# Reading a nanobody interface on an SMI1/KNR4 protein

The target is an SMI1/KNR4 family protein from Agromyces, possibly just one domain of it, and the binder is a nanobody.

Target sequence: MNDEQSRSDGVAWAVLLERPELSTRPAATDAEVIAAEVELATSFPPQLRQLYLHTDGVFDRSGLWHVIWPLGDLLERNSGSAGERGAIAFGDDGTGNPFCVHRDGTVSYWSEIDAEHTFLSPDLTSFWTAWLRDDLPPH

Starting nanobody: EVQLVESGGGLVQAGGSLRLSCVASGITISGDIMAWYRQPPGNERDWVATIFDDTTAYADSVKGRFTVSRDNAKNTLYLQMNSLEPEDTATYYCWDYTNNIWGQGTLVTVSS

Predicted complex (target, then binder):
Amino acid sequence: MNDEQSRSDGVAWAVLLERPELSTRPAATDAEVIAAEVELATSFPPQLRQLYLHTDGVFDRSGLWHVIWPLGDLLERNSGSAGERGAIAFGDDGTGNPFCVHRDGTVSYWSEIDAEHTFLSPDLTSFWTAWLRDDLPPH
Amino acid sequence: EVQLVESGGGLVQAGGSLRLSCVASGITISGDIMAWYRQPPGNERDWVATIFDDTTAYADSVKGRFTVSRDNAKNTLYLQMNSLEPEDTATYYCWDYTNNIWGQGTLVTVSS
């Protein structure tokens, strides 16, 4: 992925996240993102990296949980079971089953009981657009 | 066939105004993340403004002078450019980020 795509993803996140109806945490620093990648021994997909450079977590509409986890929670939730999922879990819908982003940028729902992914979106910005519109596929 | 077609460019004196239009055909842009970019002569393409629903974002160099908007009934994206400076001289491109479709560009020249 080239630098122009990363800048374009950053601009997309700016309009998708800087909305008065959302409850967002302040952005993570570049150093914090790098530290998270080192701890997980994997690089974040570019859209996930850009997401955290715009916010370190987003509350669900109810305010009861993070639909997008702060990096600290992401690190905790990906320890020990990252190999089984084969993707980075980054949030959840309040059920305990996480949303995951894959190396190729696709987004899925992971069932802990069935140990399998269900496709949700071709990339993270499309996922978040659908979430904002209450338009995610059944999962 | 999917197309984005920009218009409204031209020659204008510094301090003047122009309104650019980007008409989409073959797709509906109302639900998309839409952007304006510009390419100054001999330089790389720079981000100008982005719109999604009623949320907008602007490059620092154009804040307060440029306004991005859209008319969903006309399937058209606009860029209102006020207080133009010679540094705004560029080819301006409409971009549908959601579908990754670029327009052909319209040239804006701002003279002293």

Numbering is sequential along each chain and follows no antibody scheme. Every structure here is a prediction, and every change in binding is computed rather than measured.

The starting design sits against a mostly helical face of the target. From the binder's framework, W47 rests on target V11 and Y37 hydrogen-bonds to target S8. In CDR1, I33 covers target A12 and L16, while the backbone of G31 hydrogen-bonds to target R133.

In CDR2, T50 and T55 meet target V15, F52 nestles among target V15, L16, T129, L132 and R133, and D53 forms salt bridges with target R19 and R133. CDR3 brings W95 and Y97 up to target S8. Each candidate is compared with the reference, the best design up to that point.

## 1. A57S

A57S ranks about level with the starting design. This CDR2 alanine only grazes target V15, and serine makes similarly faint contact with target A14 and V15. The added hydroxyl finds no steady partner, and the reference stays put.

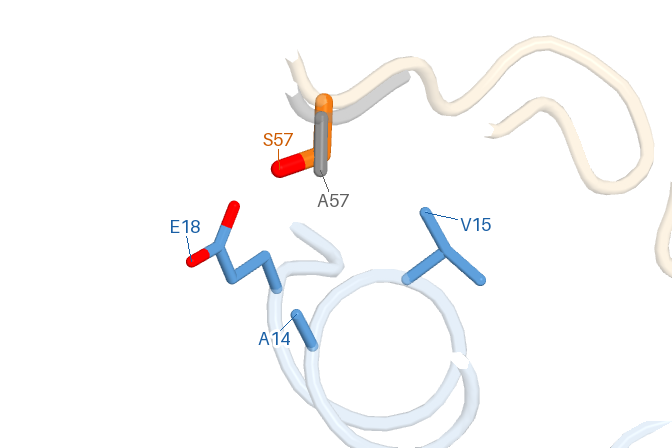
A57S beside target A14, V15 and E18, with the old side chain in gray, the new one in orange and target residues in blue. In every panel, a dashed line is a polar contact in that particular model; the text counts only contacts that most of the models share.

## 2. S30K, I33V and D53N

Together, S30K, I33V and D53N rank far lower, and the nanobody can no longer be placed with confidence. S30 only brushes target R133 in the reference, so the other two substitutions are likelier suspects. Valine shortens the side chain covering target A12 and L16, and asparagine removes the charge that pairs with target R19 and R133. This candidate cannot separate their effects.

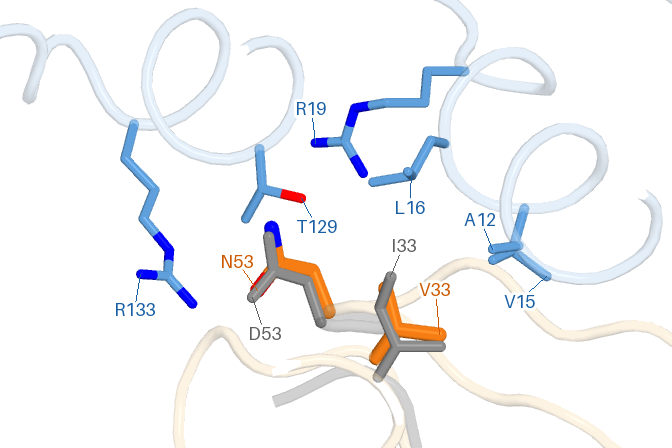
I33V and D53N with target A12, L16, R19 and R133.

## 3. Y97D

Y97D is expected to hurt binding. The CDR3 tyrosine lies against target S8, A12 and T125 and hydrogen-bonds to target D9, Q47 and T125. Aspartate merely skims S8 and A12, and binder Y37 also loses its hydrogen bond to S8. It is probably too short to replace the ring and hydroxyl, and its charge may be unwelcome near target D9.

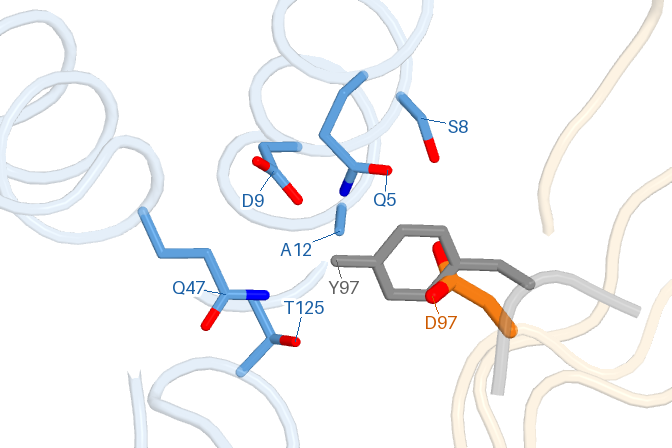
Y97D among target S8, D9, A12, Q47 and T125.

## 4. T56K

With T56K, the ranking holds about steady. The CDR2 threonine has only a glancing contact with target V15, and lysine settles on no target residue. A side chain at the margin can apparently take a charge without much consequence. The substitution is not kept.

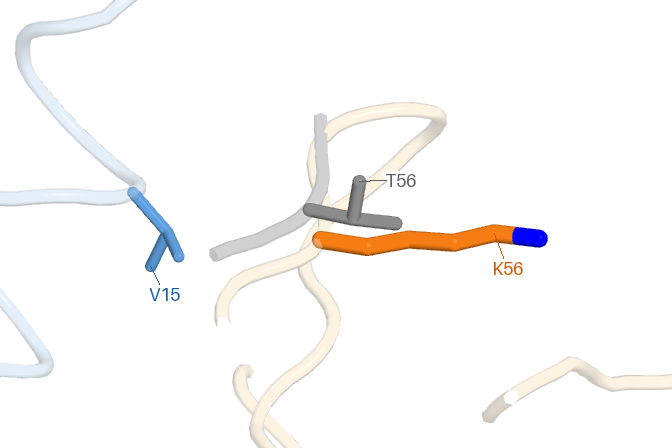
T56K near target V15.

## 5. I33S

I33S ranks far lower, with no reliable binding arrangement predicted. Isoleucine supplies a branched, nonpolar surface for target A12 and L16, whereas serine is small and polar. Because this substitution comes alone, it shows that the design depends on position 33, most likely for covering that hydrophobic patch.

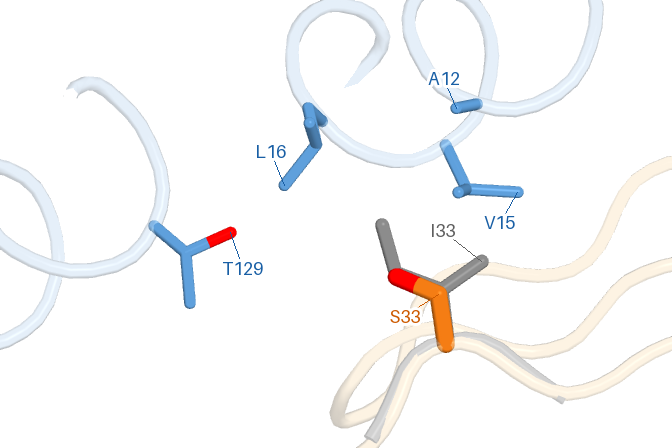
I33S laid onto the reference pose, with target A12, V15, L16 and T129.

## 6. D53N, T55A and Y97T

The combination of D53N, T55A and Y97T is expected to hurt badly, and its placement on the target is uncertain. It removes the charge facing target R19 and R133, trims the side chain against target V15, and gives up the tyrosine's ring and reach. Losing Y97 is already costly in candidate 3, but the blame here cannot be divided.

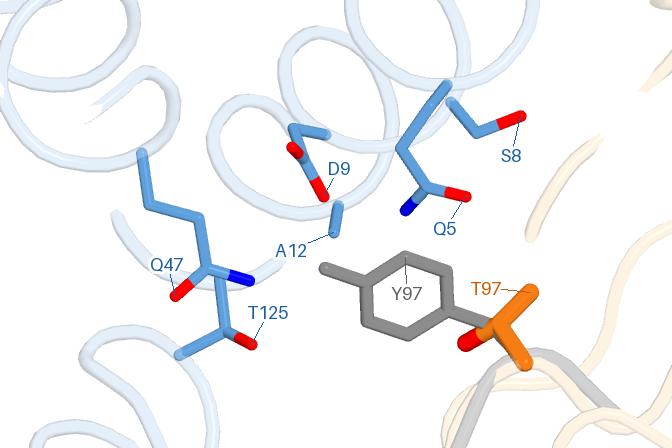
Y97T in the variant laid onto the reference pose, with target S8, D9, Q47 and T125.

## 7. T50V, T55L and A57S

T50V, T55L and A57S together rank far higher. Valine keeps threonine's contacts with target V11 and V15, but offers these nonpolar residues a methyl in place of a hydroxyl. Leucine at 55 reaches target E18 and R19, plausibly lying along their carbon stems, where threonine met V15. S57 now sits against target A14 and V15 and hydrogen-bonds to the backbone of A14.

The gain comes even though binder Y37 loses its hydrogen bond to target S8 and binder D53 loses its salt bridge to target R19. A57S does little alone, so the improvement probably needs at least one of the other two. All three carry forward in the new reference.

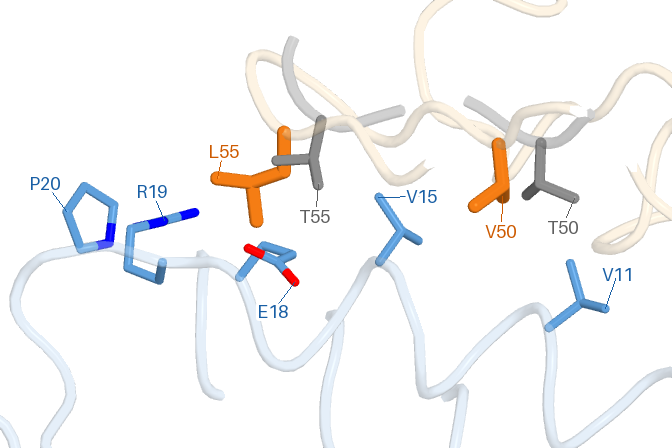
T55L and T50V against target V11, V15, E18 and R19.

## 8. S57K

S57K ranks below the new reference. Lysine keeps contact with target A14 and gains a salt bridge to target E18, but gives up serine's backbone hydrogen bond and its fit against target V15. An exposed charge pair seems a poor trade for a small residue sitting close to the helix.

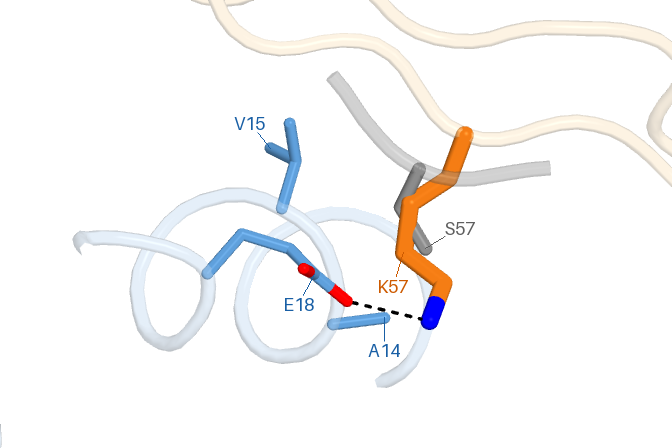
S57K with target A14, V15 and E18.

## 9. L55Y

Swapping in tyrosine, L55Y, is expected to hurt. Leucine lies along target E18 and R19, while tyrosine shifts to R19 and E21 and hydrogen-bonds to the latter. Binder S57 gains a hydrogen bond to target E18 but comes away from target V15. The larger ring may disturb how CDR2 sits, at a cost the new bonds do not repay.

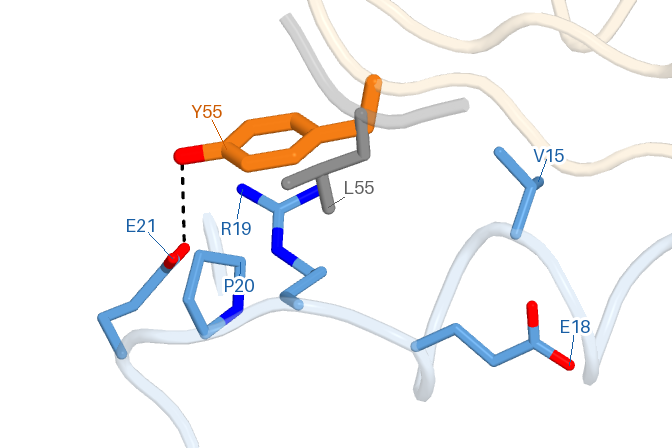
L55Y near target E18, R19, P20 and E21.

## 10. F52L, D53E and L55F

The candidate carrying F52L, D53E and L55F ranks lower. Of phenylalanine's contacts with target V15, L16, T129, L132 and R133, leucine at 52 retains only V15. E53 preserves the salt bridge to target R133, and F55 leaves target E18 to lie on R19, P20 and E21.

Binder I33 picks up target V15, while binder S57 trades its packing against target A14 and V15 for a hydrogen bond to E18. The shrunken footprint at 52 is a plausible cause, though no candidate isolates it.

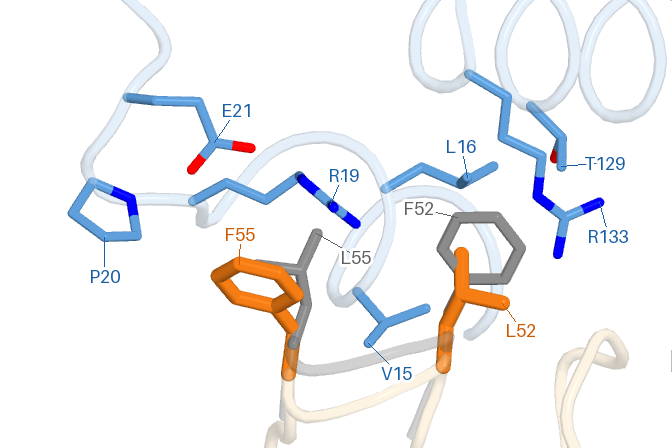
F52L and L55F with target V15, L16, R19, P20, T129 and R133.

## 11. G31N, I33F and T56S

G31N, I33F and T56S send the design far lower in the ranking, leaving no trustworthy predicted pose. Asparagine may strain the CDR1 backbone where glycine hydrogen-bonds to target R133, and phenylalanine may be too bulky for isoleucine's place over target A12 and L16. T56 only skirts target V15 and E18, which makes the CDR1 pair more suspect.

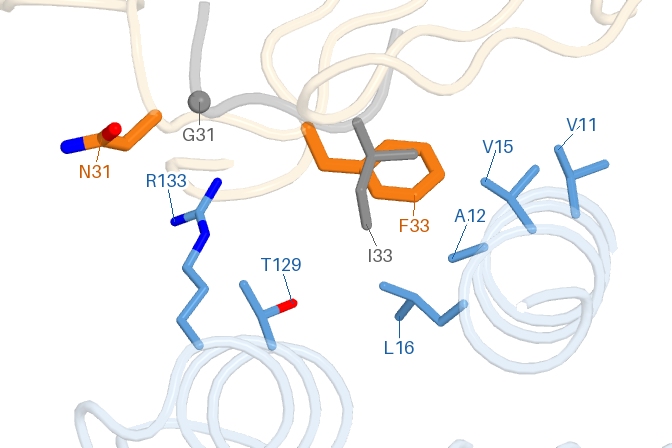
I33F and G31N with target A12, L16, T129 and R133.

## 12. D54E

D54E is expected neither to help nor to hurt. Both acids at this CDR2 position make only light contact with target R19. The charge is unchanged and the extra length adds no firm interaction, so the reference keeps aspartate.

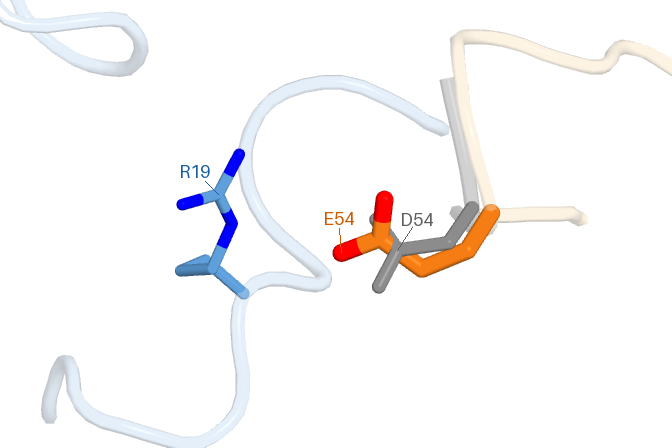
D54E beside target R19.

## 13. L55D

L55D ranks lower. Aspartate stays against target R19 and forms a salt bridge with it, but loses leucine's contact with target E18. Binder S57 again pulls away from target V15. Leucine's nonpolar shape appears to be worth more here than a complementary charge, perhaps partly because E18 is also acidic.

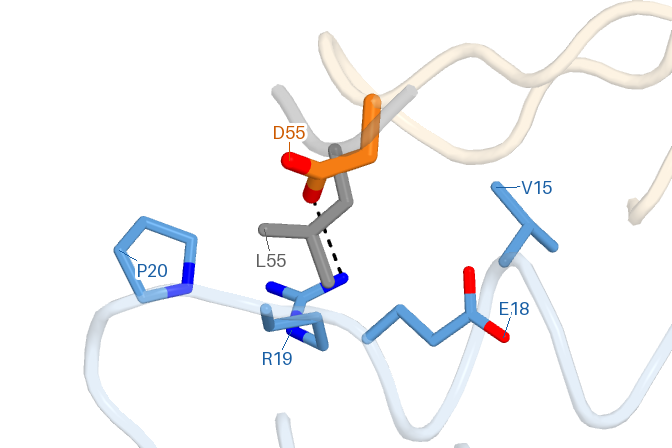
L55D with target V15, E18 and R19.

## 14. V50P

V50P is expected to help. Proline meets the same target residues as valine, V11 and V15. Nearby, binder L55 gains contact with target L16, while binder F52 loosens from target V15 and binder S57 from target A14.

These mixed shifts do not clearly explain the gain. Proline may restrain the backbone at the base of CDR2 while keeping the surface nonpolar. This candidate becomes the reference.

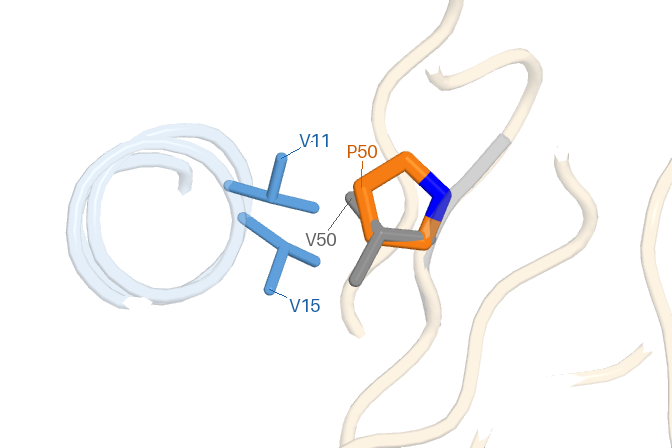
V50P against target V11 and V15.

## 15. T56S

On its own, T56S leaves the ranking about unchanged. Serine, like threonine, just brushes target V15 and E18. Binder F52 regains target V15 and binder L55 lets go of target L16, with no clear net effect. T56 stays, and its tolerance here adds to the suspicion on CDR1 in candidate 11.

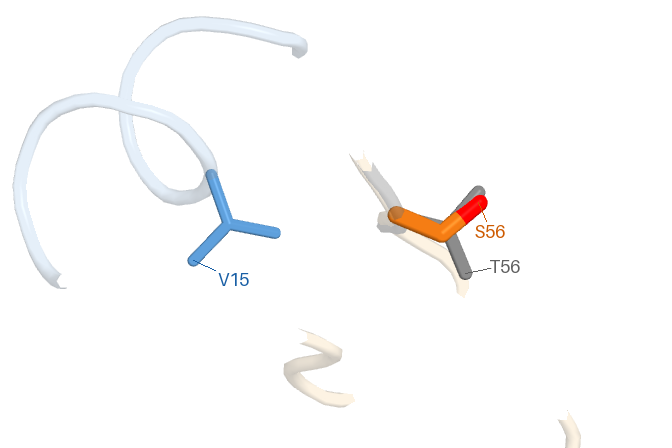
T56S near target V15.

## What this target wants from a binder

The best design is candidate 14, which carries T50P, T55L and A57S. It ranks far higher than the start, and its interface is predicted with confidence.

Final nanobody: EVQLVESGGGLVQAGGSLRLSCVASGITISGDIMAWYRQPPGNERDWVAPIFDDLTSYADSVKGRFTVSRDNAKNTLYLQMNSLEPEDTATYYCWDYTNNIWGQGTLVTVSS

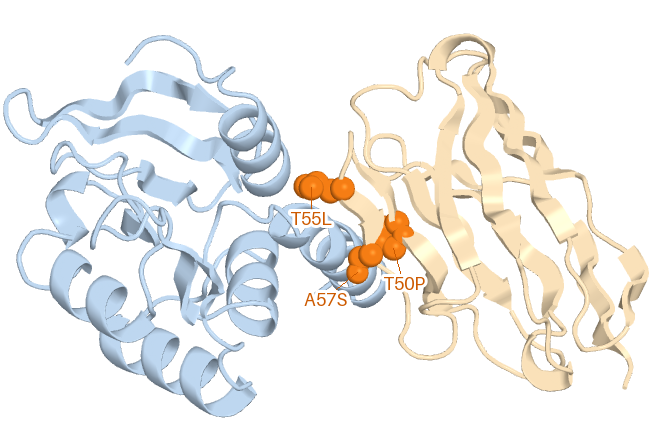
The final complex, with the target in pale blue, the binder in pale orange and side chains that differ from the start as orange spheres.

The predictions favor well-fitted nonpolar cover for the helical strip of target V11, A12, V15 and L16. On the binder, that means isoleucine at 33, proline at 50 and leucine at 55, which spans target L16 and E18. A small serine suits 57, close to target V15. Binder W47 and W95 also flank target V11, though neither is varied.

Aromatic residues appear to anchor the binder to the target's other helices. Binder Y97 combines ring packing with hydrogen bonds to target D9, Q47 and T125. Binder F52 links target L16 to T129 and R133, although it is only replaced in combination.

In the final model, binder D53 pairs with target R133 and binder D54 with target R19. Keeping both acidic is the cautious choice, and position 56 tolerates both substitutions tried. The predictions argue against a small polar residue at 33, losing the tyrosine at 97, a large ring at 55, and trading close packing at 55 or 57 for a surface salt bridge.